# Changing a minibinder against a Burkholderiales oxidoreductase

The target is an SDR family NAD(P)-dependent oxidoreductase from Burkholderiales.

Target sequence: MNDIALESQVALVTGASRGIGAAIALELARKGARVIGTATSDAGAATIRAALAAFPGCDGRTLNVTDGAAIEALVDAVTKEQGGLQILVNNAGITRDTLAMRMKDDDWDAVIDTNLKGVFRMSRAVLRTMMKQRYGRIISITSVVGASGNPG

Starting binder, 94 residues: DEDEEEALLKKILDHLFELLKPDEDDDGDNFVARFTITVITSNGISAFVSSFSIKFDDDDDDDDEEEDFEEFEEKFDEAFEIFKGDFREFILNQ

Modelled complex:
Amino acid sequence: MNDIALESQVALVTGASRGIGAAIALELARKGARVIGTATSDAGAATIRAALAAFPGCDGRTLNVTDGAAIEALVDAVTKEQGGLQILVNNAGITRDTLAMRMKDDDWDAVIDTNLKGVFRMSRAVLRTMMKQRYGRIISITSVVGASGNPG
Amino acid sequence: DEDEEEALLKKILDHLFELLKPDEDDDGDNFVARFTITVITSNGISAFVSSFSIKFDDDDDDDDEEEDFEEFEEKFDEAFEIFKGDFREFILNQ
């Protein structure tokens, strides 16, 4: 079932310092991928590096997915340093509670654009590399937790 | 409780690796951007919104790499607009 081999593949995982993102990054590394995980803080990046320390070529980087210039710089650096970029996992994601609060208004398209901005920017930034490789996977994960009535 | 979290995580990872498997459309000339939302609920059920694939058309003998990339970006932008609509429908039906 989990018998896929990912040697020679490079994966970029956003939101990788804890939770589902960390588990994804770890399992990709176990399958042989060189995993670059991102977090919004230097402490988060260090956590990623520690979690992936057993896997050669893996790393943790600080990234704010709302910063387009930082996104482009990171994708370029990963592509150059690793020789390519085959897998993007967008996990610095949107919670349902945030979307539900914003969707009660008539400005629905703006709410969706704001909340998917990081996913769009990350995904767009990897396109040139993936086109040149003639291979790529862009996977976006959203965690939706049913609210108990009020966001805390 | 730990058993439920571990079971949910396993479902997410199994789904992720299904999306990473080579498929019939991976023939070396295809770029497959599987743009999928995997939704995780408090009931431990993962639900997906339909993904889309962007196929690189290799019939073009033209050497203009930048024009090919611009066309590819346009296809991505169009596909992403459809994705936003699908995501909106999914959220509204939850």
């Amino acid at each position: 079932m989990n018998d896929i081999a990912l040697e020679s593949q490079v994966a970029l995982v956003t939101g990788a310092s804890r939770g589902i993102g960390a588990a994804i990054a770890l399992e990709l590394a176990r399958k042989g991928a060189r995993v670059i995980g991102t977090a919004t803080s230097d402490a988060g990046a260090a956590t990623i590096r520690a979690a992936l320390a057993a896997f050669p070529g893996c790393d943790g980087r600080t990234l704010n997915v709302t910063d387009g210039a930082a996104i482009e710089a990171l994708v370029d650096a990963v592509t150059k340093e690793q020789g390519g970029l085959q897998i993007l996992v967008n996990n610095a994601g949107i919670t349902r509670d945030t979307l539900a609060m914003r969707m009660k208004d008539d400005d629905w398209d703006a709410v969706i654009d704001t909340n998917l901005k990081g996913v769009f920017r990350m995904s767009r930034a990897v396109l040139r590399t993936m086109m040149k490789q003639r291979y790529g996977r862009i996977i976006s994960i959203t965690s939706v937790v049913g609210a108990s009535g009020n966001p805390g | 409780d730990e058993d439920e979290e571990e079971a949910l995580l396993k479902k997410i990872l199994d789904h992720l690796f299904e999306l990473l498997k080579p498929d019939e459309d991976d023939d070396g000339d295809n770029f497959v951007a599987r743009f999928t939302i995997t939704v995780i609920t408090s009931n431990g059920i993962s639900a997906f919104v339909s993904s889309f694939s962007i196929k690189f058309d290799d019939d073009d003998d033209d050497d203009d790499e930048e024009e090919d990339f611009e066309e590819f970006e346009e296809k991505f932008d169009e596909a992403f607009e459809i994705f936003k609509g699908d995501f909106r429908e999914f959220i509204l039906n939850q």

Every structure and outcome here is a computer prediction, with no lab measurement behind it.

## G to Y at position 28, F to D at position 76

Do these changes weaken the starting binder?

Result: Yes, predicted binding is far weaker. The mutant cannot be placed confidently on the target. Binder G28 only grazed the target, but F76, in the third helix, nestled against target F120, S123, R124 and L127. A charge in that largely greasy patch is the likelier culprit. The starting design remains the incumbent.

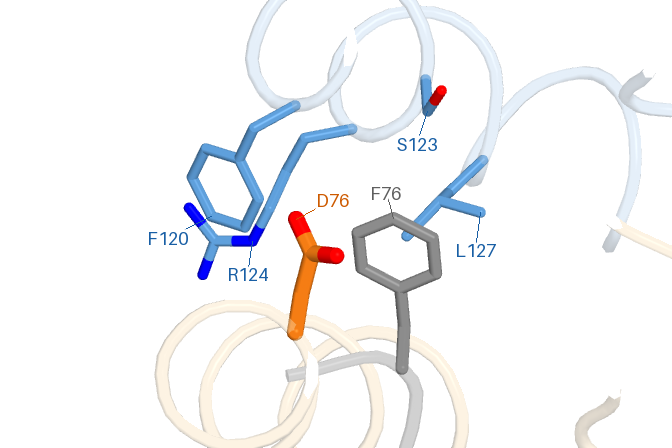
Position 76, F (gray) to D (orange), overlaid on the earlier pose beside target F120, S123, R124 and L127 (blue). Each close-up shows one of several predicted models, with close polar atoms joined by dashes; the text counts only contacts that most of the models share.

## L to H at position 13, L to T at 20, F to Y at 56, F to K at 80

True or false: this mutant boosts affinity.

Result: False; predicted affinity falls sharply. Binder H13, Y56 and K80 make new polar bonds, but H13 loses target I24, T20 loses R137 and I139, K80 loses V119 and F120, and the pose shifts. Polar bonds seem a poor exchange for this hydrophobic packing.

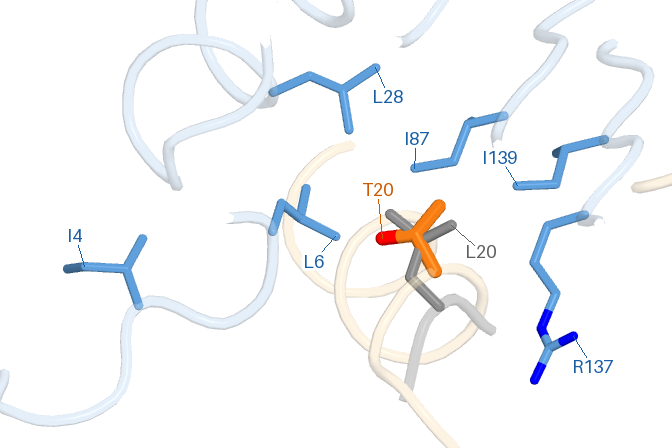
L to T at position 20, near target I87, R137 and I139.

## V to Y at position 32, F to Q at 56, F to D at 69, F to L at 72

Is this mutant less effective at binding?

Result: No, it is predicted to be about equally effective. Binder D69 largely lets go of target L127, R128 and M131, but L72 still covers L127 and M131, and Y32 adds a backbone hydrogen bond to target G136. Losses and gains may cancel. The incumbent stays.

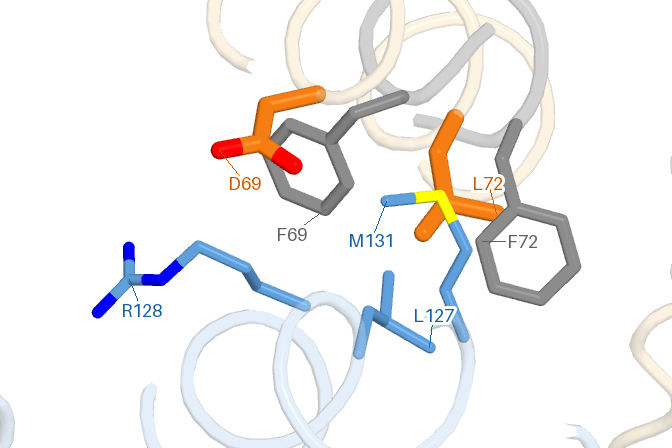
F to D at position 69 and F to L at 72, with target L127, R128 and M131.

## A to I at position 33, T to I at position 38

Do these changes improve the fit at the interface?

Result: Yes, predicted binding improves. Both sit in the binder's first strand, which pairs with a target strand. I33 reaches target M130 and I138, beyond alanine's grasp. I38 keeps its backbone bonds to target S140 and T142 and adds packing against I139 and I141. Isoleucine suits both strands and greasy neighbours, though either change could be responsible. This mutant becomes the incumbent.

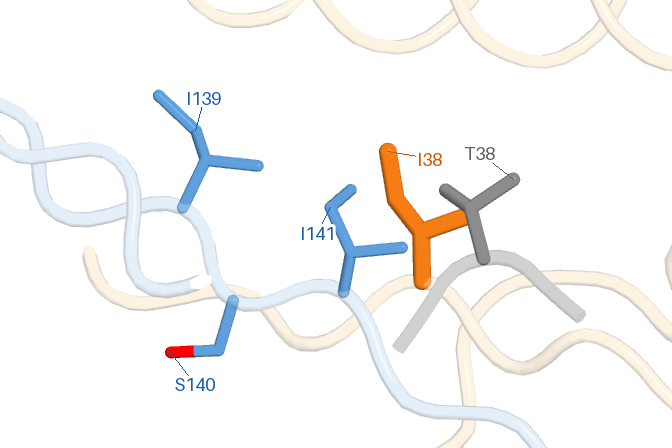
T to I at position 38, with target I139, S140 and I141.

## F to P at position 17, F to Y at position 69

Does this pair leave affinity intact?

Result: Yes, predicted affinity holds. Binder Y69 lies against target R128 and M131, as phenylalanine did. P17 keeps target I4 but gives up N2, E27, L28 and K31. Proline also tends to disrupt helices, so the contacts hardly explain this tolerance. Neither change is kept.

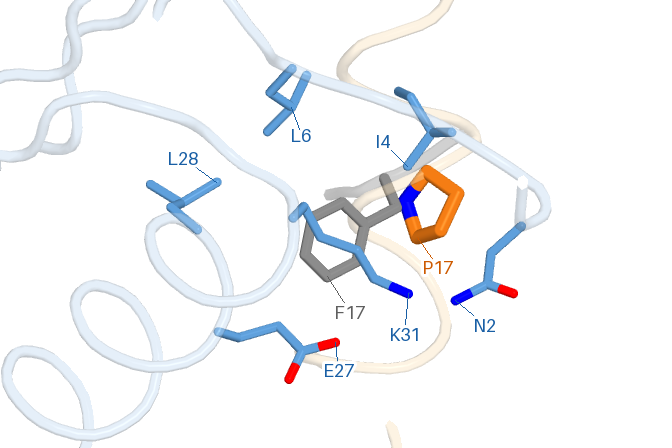
F to P at position 17, near target I4, E27, L28 and K31.

## I to V at position 12, D to G at 23, F to Y at 69, F to M at 72

Does this set make a weaker binder?

Result: No, modelled binding is essentially unchanged. The shorter binder V12 loosens its hold on target I20, and position 23 remains marginal. Y69 keeps its partners, while flexible M72 still covers target L127 and M131, suggesting that position 72 needs no ring. The incumbent stays.

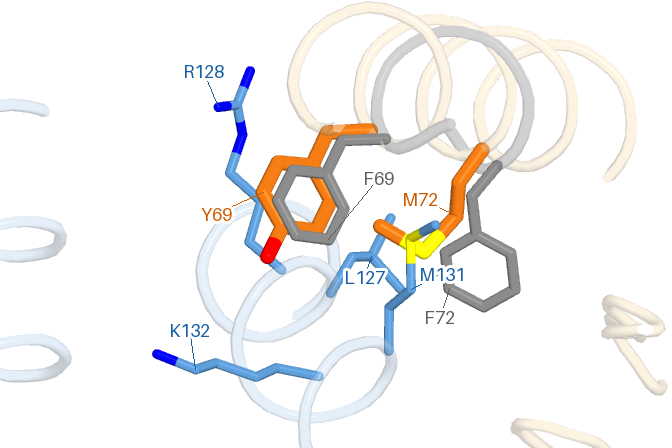
F to Y at position 69 and F to M at 72, with target L127, R128 and M131.

## F to Y at position 31, R to K at 34, F to Y at 35, F to L at 87

True or false: these changes raise affinity.

Result: True, predicted affinity rises. Binder Y35 still touches target I138, and its hydroxyl allows hydrogen bonds to S123 and S140. K34 keeps the strand pairing without arginine's close, like-charge approach to target R137. Either could help, enough apparently to offset Y31 leaving target M131 and L87 drawing back from I112 and L116. All four enter the new incumbent.

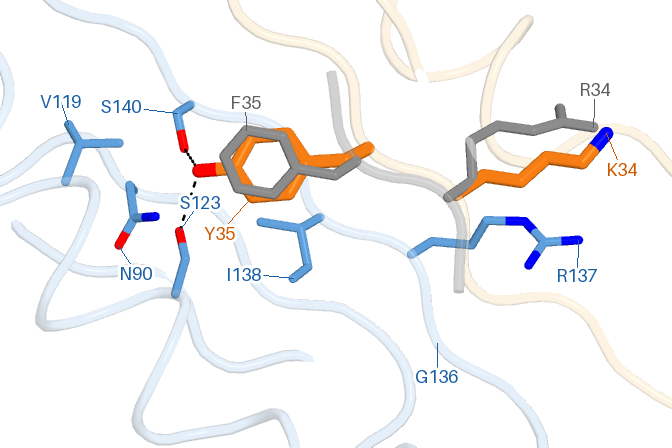
F to Y at position 35 and R to K at 34, with target S123, R137, I138 and S140.

## I to A at position 12, Y to F at 35, I to L at 37, E to L at 73

Do these changes make binding less effective?

Result: Yes, it is predicted to be less effective. Binder L37 stays against target S140, but F35 forfeits the serine hydrogen bonds, A12 falls short of target I20 and I141, and L73 cannot form a salt bridge with R124. The cost may be shared.

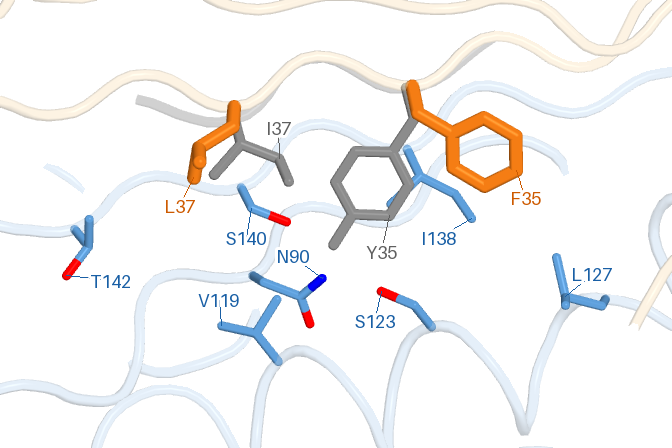
Y to F at position 35 and I to L at 37, near target S123, I138 and S140.

## I to T at position 38, N to T at position 93

Does this pair improve complementarity?

Result: No, predicted binding is much worse. Binder T38 retains its backbone bonds but loses the packing against target I139. N93 only brushed the target, so position 38 is the likely cause: strand pairing seems to need hydrophobic support here.

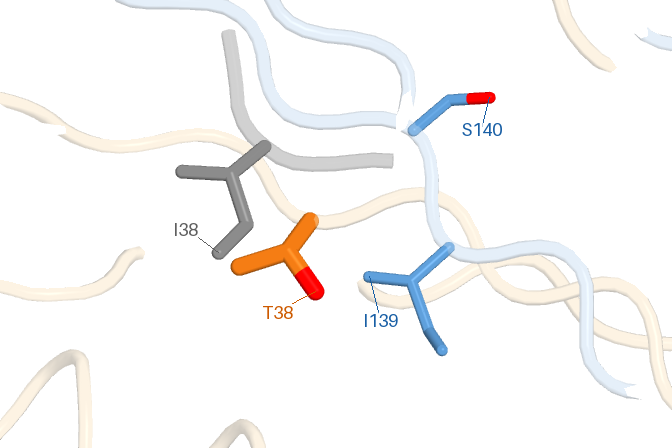
I to T at position 38, with target I139 and S140.

## E to S at position 5, L to Y at 87, L to V at 92, N to H at 93

Does affinity survive these changes?

Result: Yes, predicted affinity is about the same. Binder Y87 settles against target I112, L116 and V144 and hydrogen-bonds to N115, with no evident payoff. V92 still meets target W108, while positions 5 and 93 had little contact to lose. The incumbent stays.

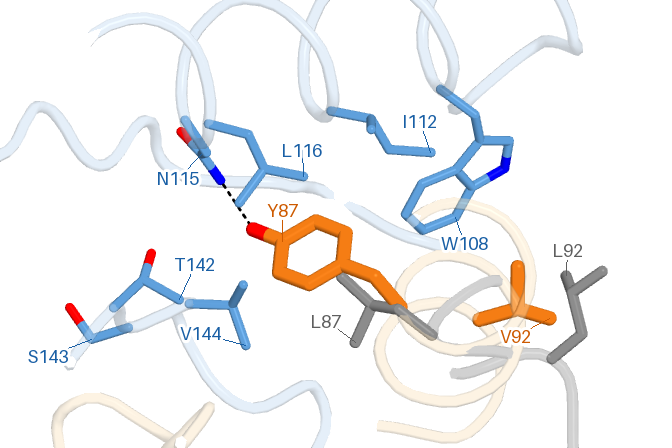
L to Y at position 87 and L to V at 92, near target W108, I112, N115 and L116.

## I to H at position 33, D to E at position 77

Is this mutant a weaker binder?

Result: Yes, it is predicted to be weaker. The more polar binder H33 loses target M130, and neighbouring K34 and Y35 each shed a hydrogen bond. E77 keeps its charge yet loses the salt bridge to target R124, perhaps because it is longer. Either change could be responsible.

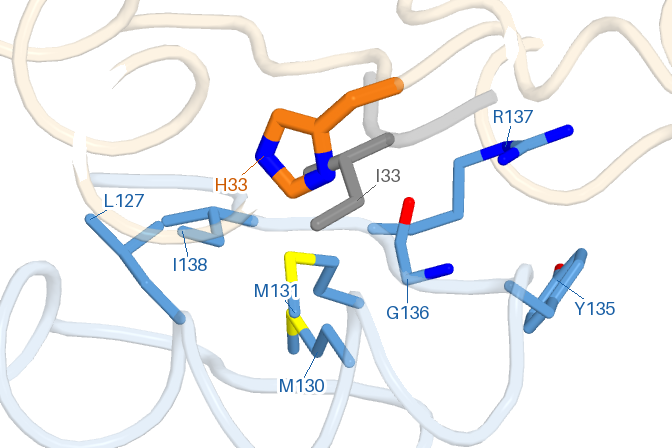
I to H at position 33, near target M130, G136 and I138.

## L to R at position 19, F to L at position 80

True or false: this pair strengthens binding.

Result: False; predicted affinity drops. Binder R19 keeps the backbone bond to target R137 but stops packing against it and I139, and brings another positive charge nearby. L80 reaches only target F120, where phenylalanine also spanned L116 and V119. Both probably leave hydrophobic surface uncovered.

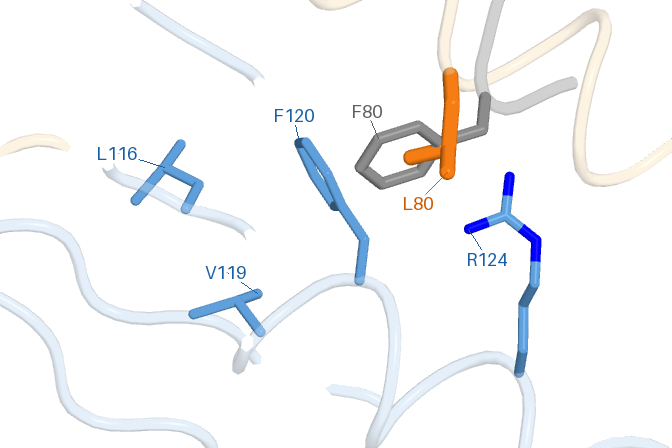
F to L at position 80, with target L116, V119 and F120.

## L to V at position 13, I to K at 40, F to Y at 56, E to R at 66

Do these changes render the binder less effective?

Result: Yes, predicted binding is far poorer. Binder V13 loses target I24, Y56 leaves M131 and R134, and R66 gives up the salt bridge to R128. K40 keeps the strand pairing but puts a charged side chain against target I20, which may be costly. No single cause stands out.

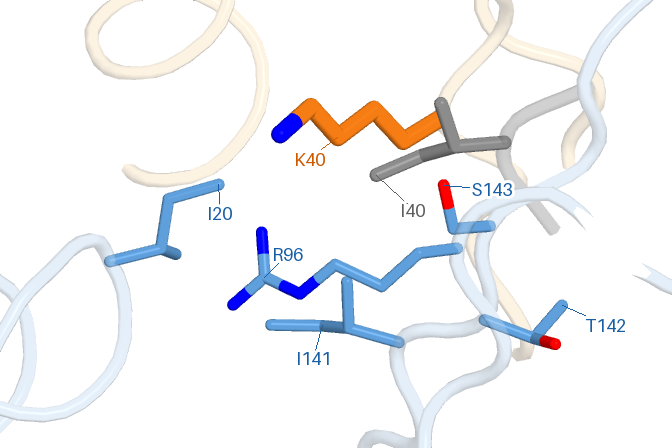
I to K at position 40, near target I20, T142 and S143.

## L to I at position 16, V to E at 32, F to M at 80, I to H at 91

Does this set improve the interface?

Result: No, modelled binding worsens. Binder I16 trades target L28 for I24, E32 loses a backbone bond to R137, and H91 loses V144. M80 touches only target L116, another hint that this patch prefers a broad ring.

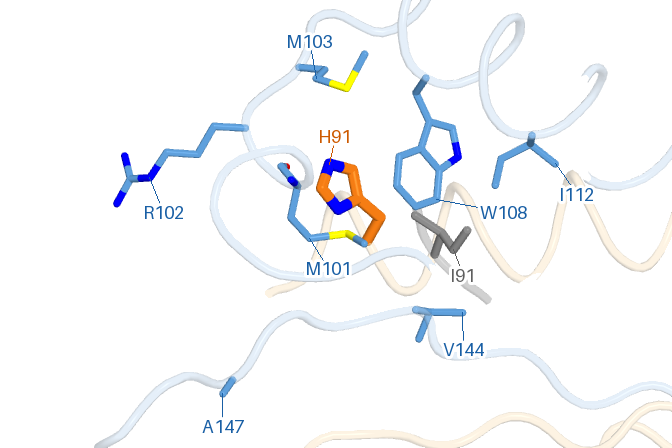
I to H at position 91, near target W108 and V144.

## L to I at position 13, F to P at 17, F to M at 56, Q to M at 94

Is affinity intact in this mutant?

Result: No, predicted affinity drops. Binder I13 keeps its partners and position 94 stays marginal, but M56 leaves target M131 and R134. Beside P17, binder L16 loses target L28 and I139. Proline was tolerated earlier, so the combination may be what matters.

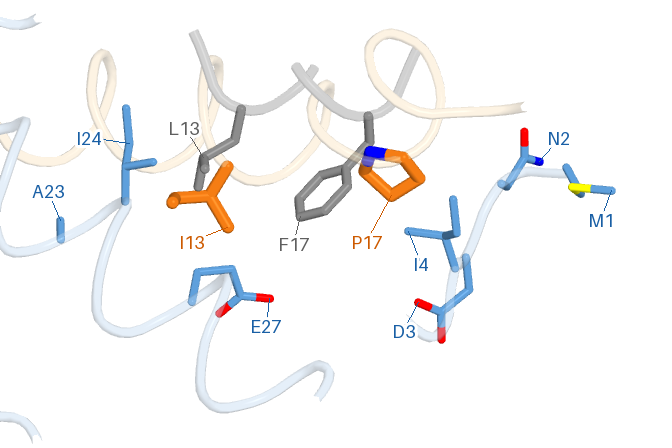
F to P at position 17 and L to I at 13, near target N2, I4, I24 and E27.

## F to W at position 17, E to K at position 66

Does this pair weaken binding?

Result: No, predicted binding stays about level. The larger binder W17 adds target M1, E27 and L28, while K66 loses the salt bridge to target R128. The effects may cancel, or neither may matter much. The incumbent stays.

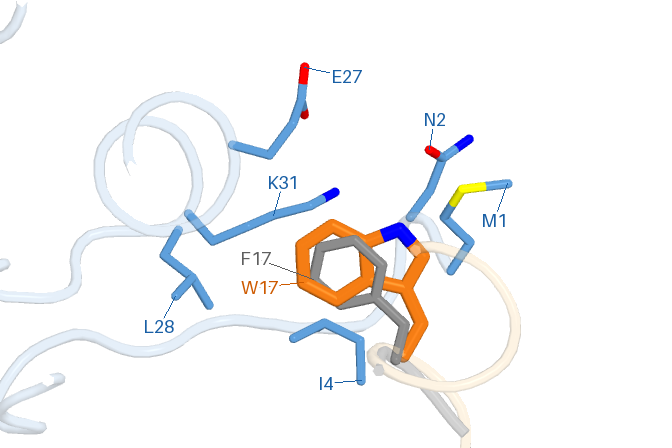
F to W at position 17, with target M1, I4, E27, L28 and K31.

## L to Y at position 9, E to H at 73, K to R at 84, L to F at 92

True or false: this mutant has higher affinity.

Result: False; predicted affinity goes down. Binder Y9 gains contact around target I20, and R84 adds a salt bridge to D109 while leaving L116. H73 loses the bridge to target R124, and F92 slips off W108. The losses apparently outweigh the gains.

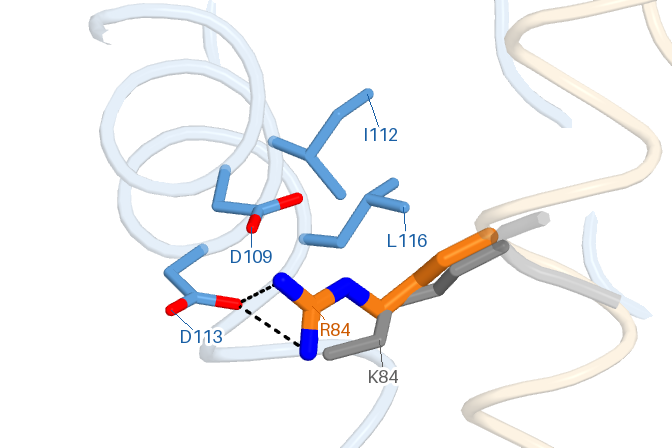
K to R at position 84, with target D109, I112, D113 and L116.

## What this target wants

The best design is the seventh mutant, predicted to bind far better than the start. It carries I33, I38, Y31, K34, Y35 and L87.

Final sequence: DEDEEEALLKKILDHLFELLKPDEDDDGDNYVIKYTIIVITSNGISAFVSSFSIKFDDDDDDDDEEEDFEEFEEKFDEAFEIFKGDLREFILNQ

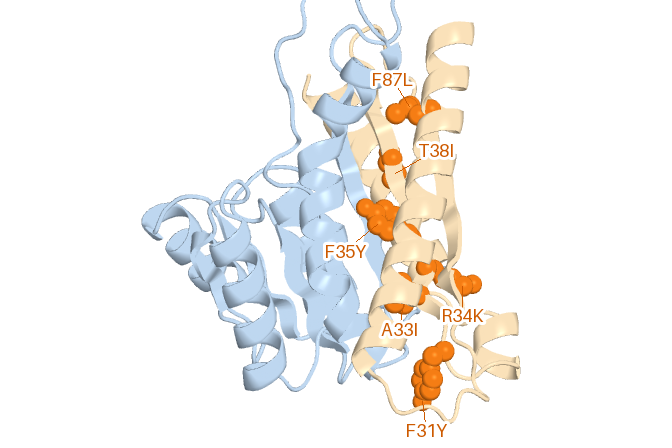
The final complex, target pale blue and binder pale orange, with changed side chains as orange spheres.

Every mutant combines changes, so preferences at single positions are inferences. The predictions favor a binder strand paired with target residues 136 to 144. It works best with isoleucines at binder positions 33 and 38, beside target M130 and I139, a tyrosine at 35 to bond with target S123 and S140, and probably lysine at 34 and a nonpolar residue at 40.

On either side, they favor hydrophobic helix faces. Binder L13, L16, L19 and L20 cover target I24, L28, I87 and I139, while the rings of binder F76 and F80 cover the target helix from L116 to L127. Binder E73 and D77 pair with target R124. Binder positions 69, 72 and 87 look more forgiving.

The predictions argue against putting charged, polar or much smaller side chains into the main hydrophobic patches, or trading that packing for extra hydrogen bonds and salt bridges.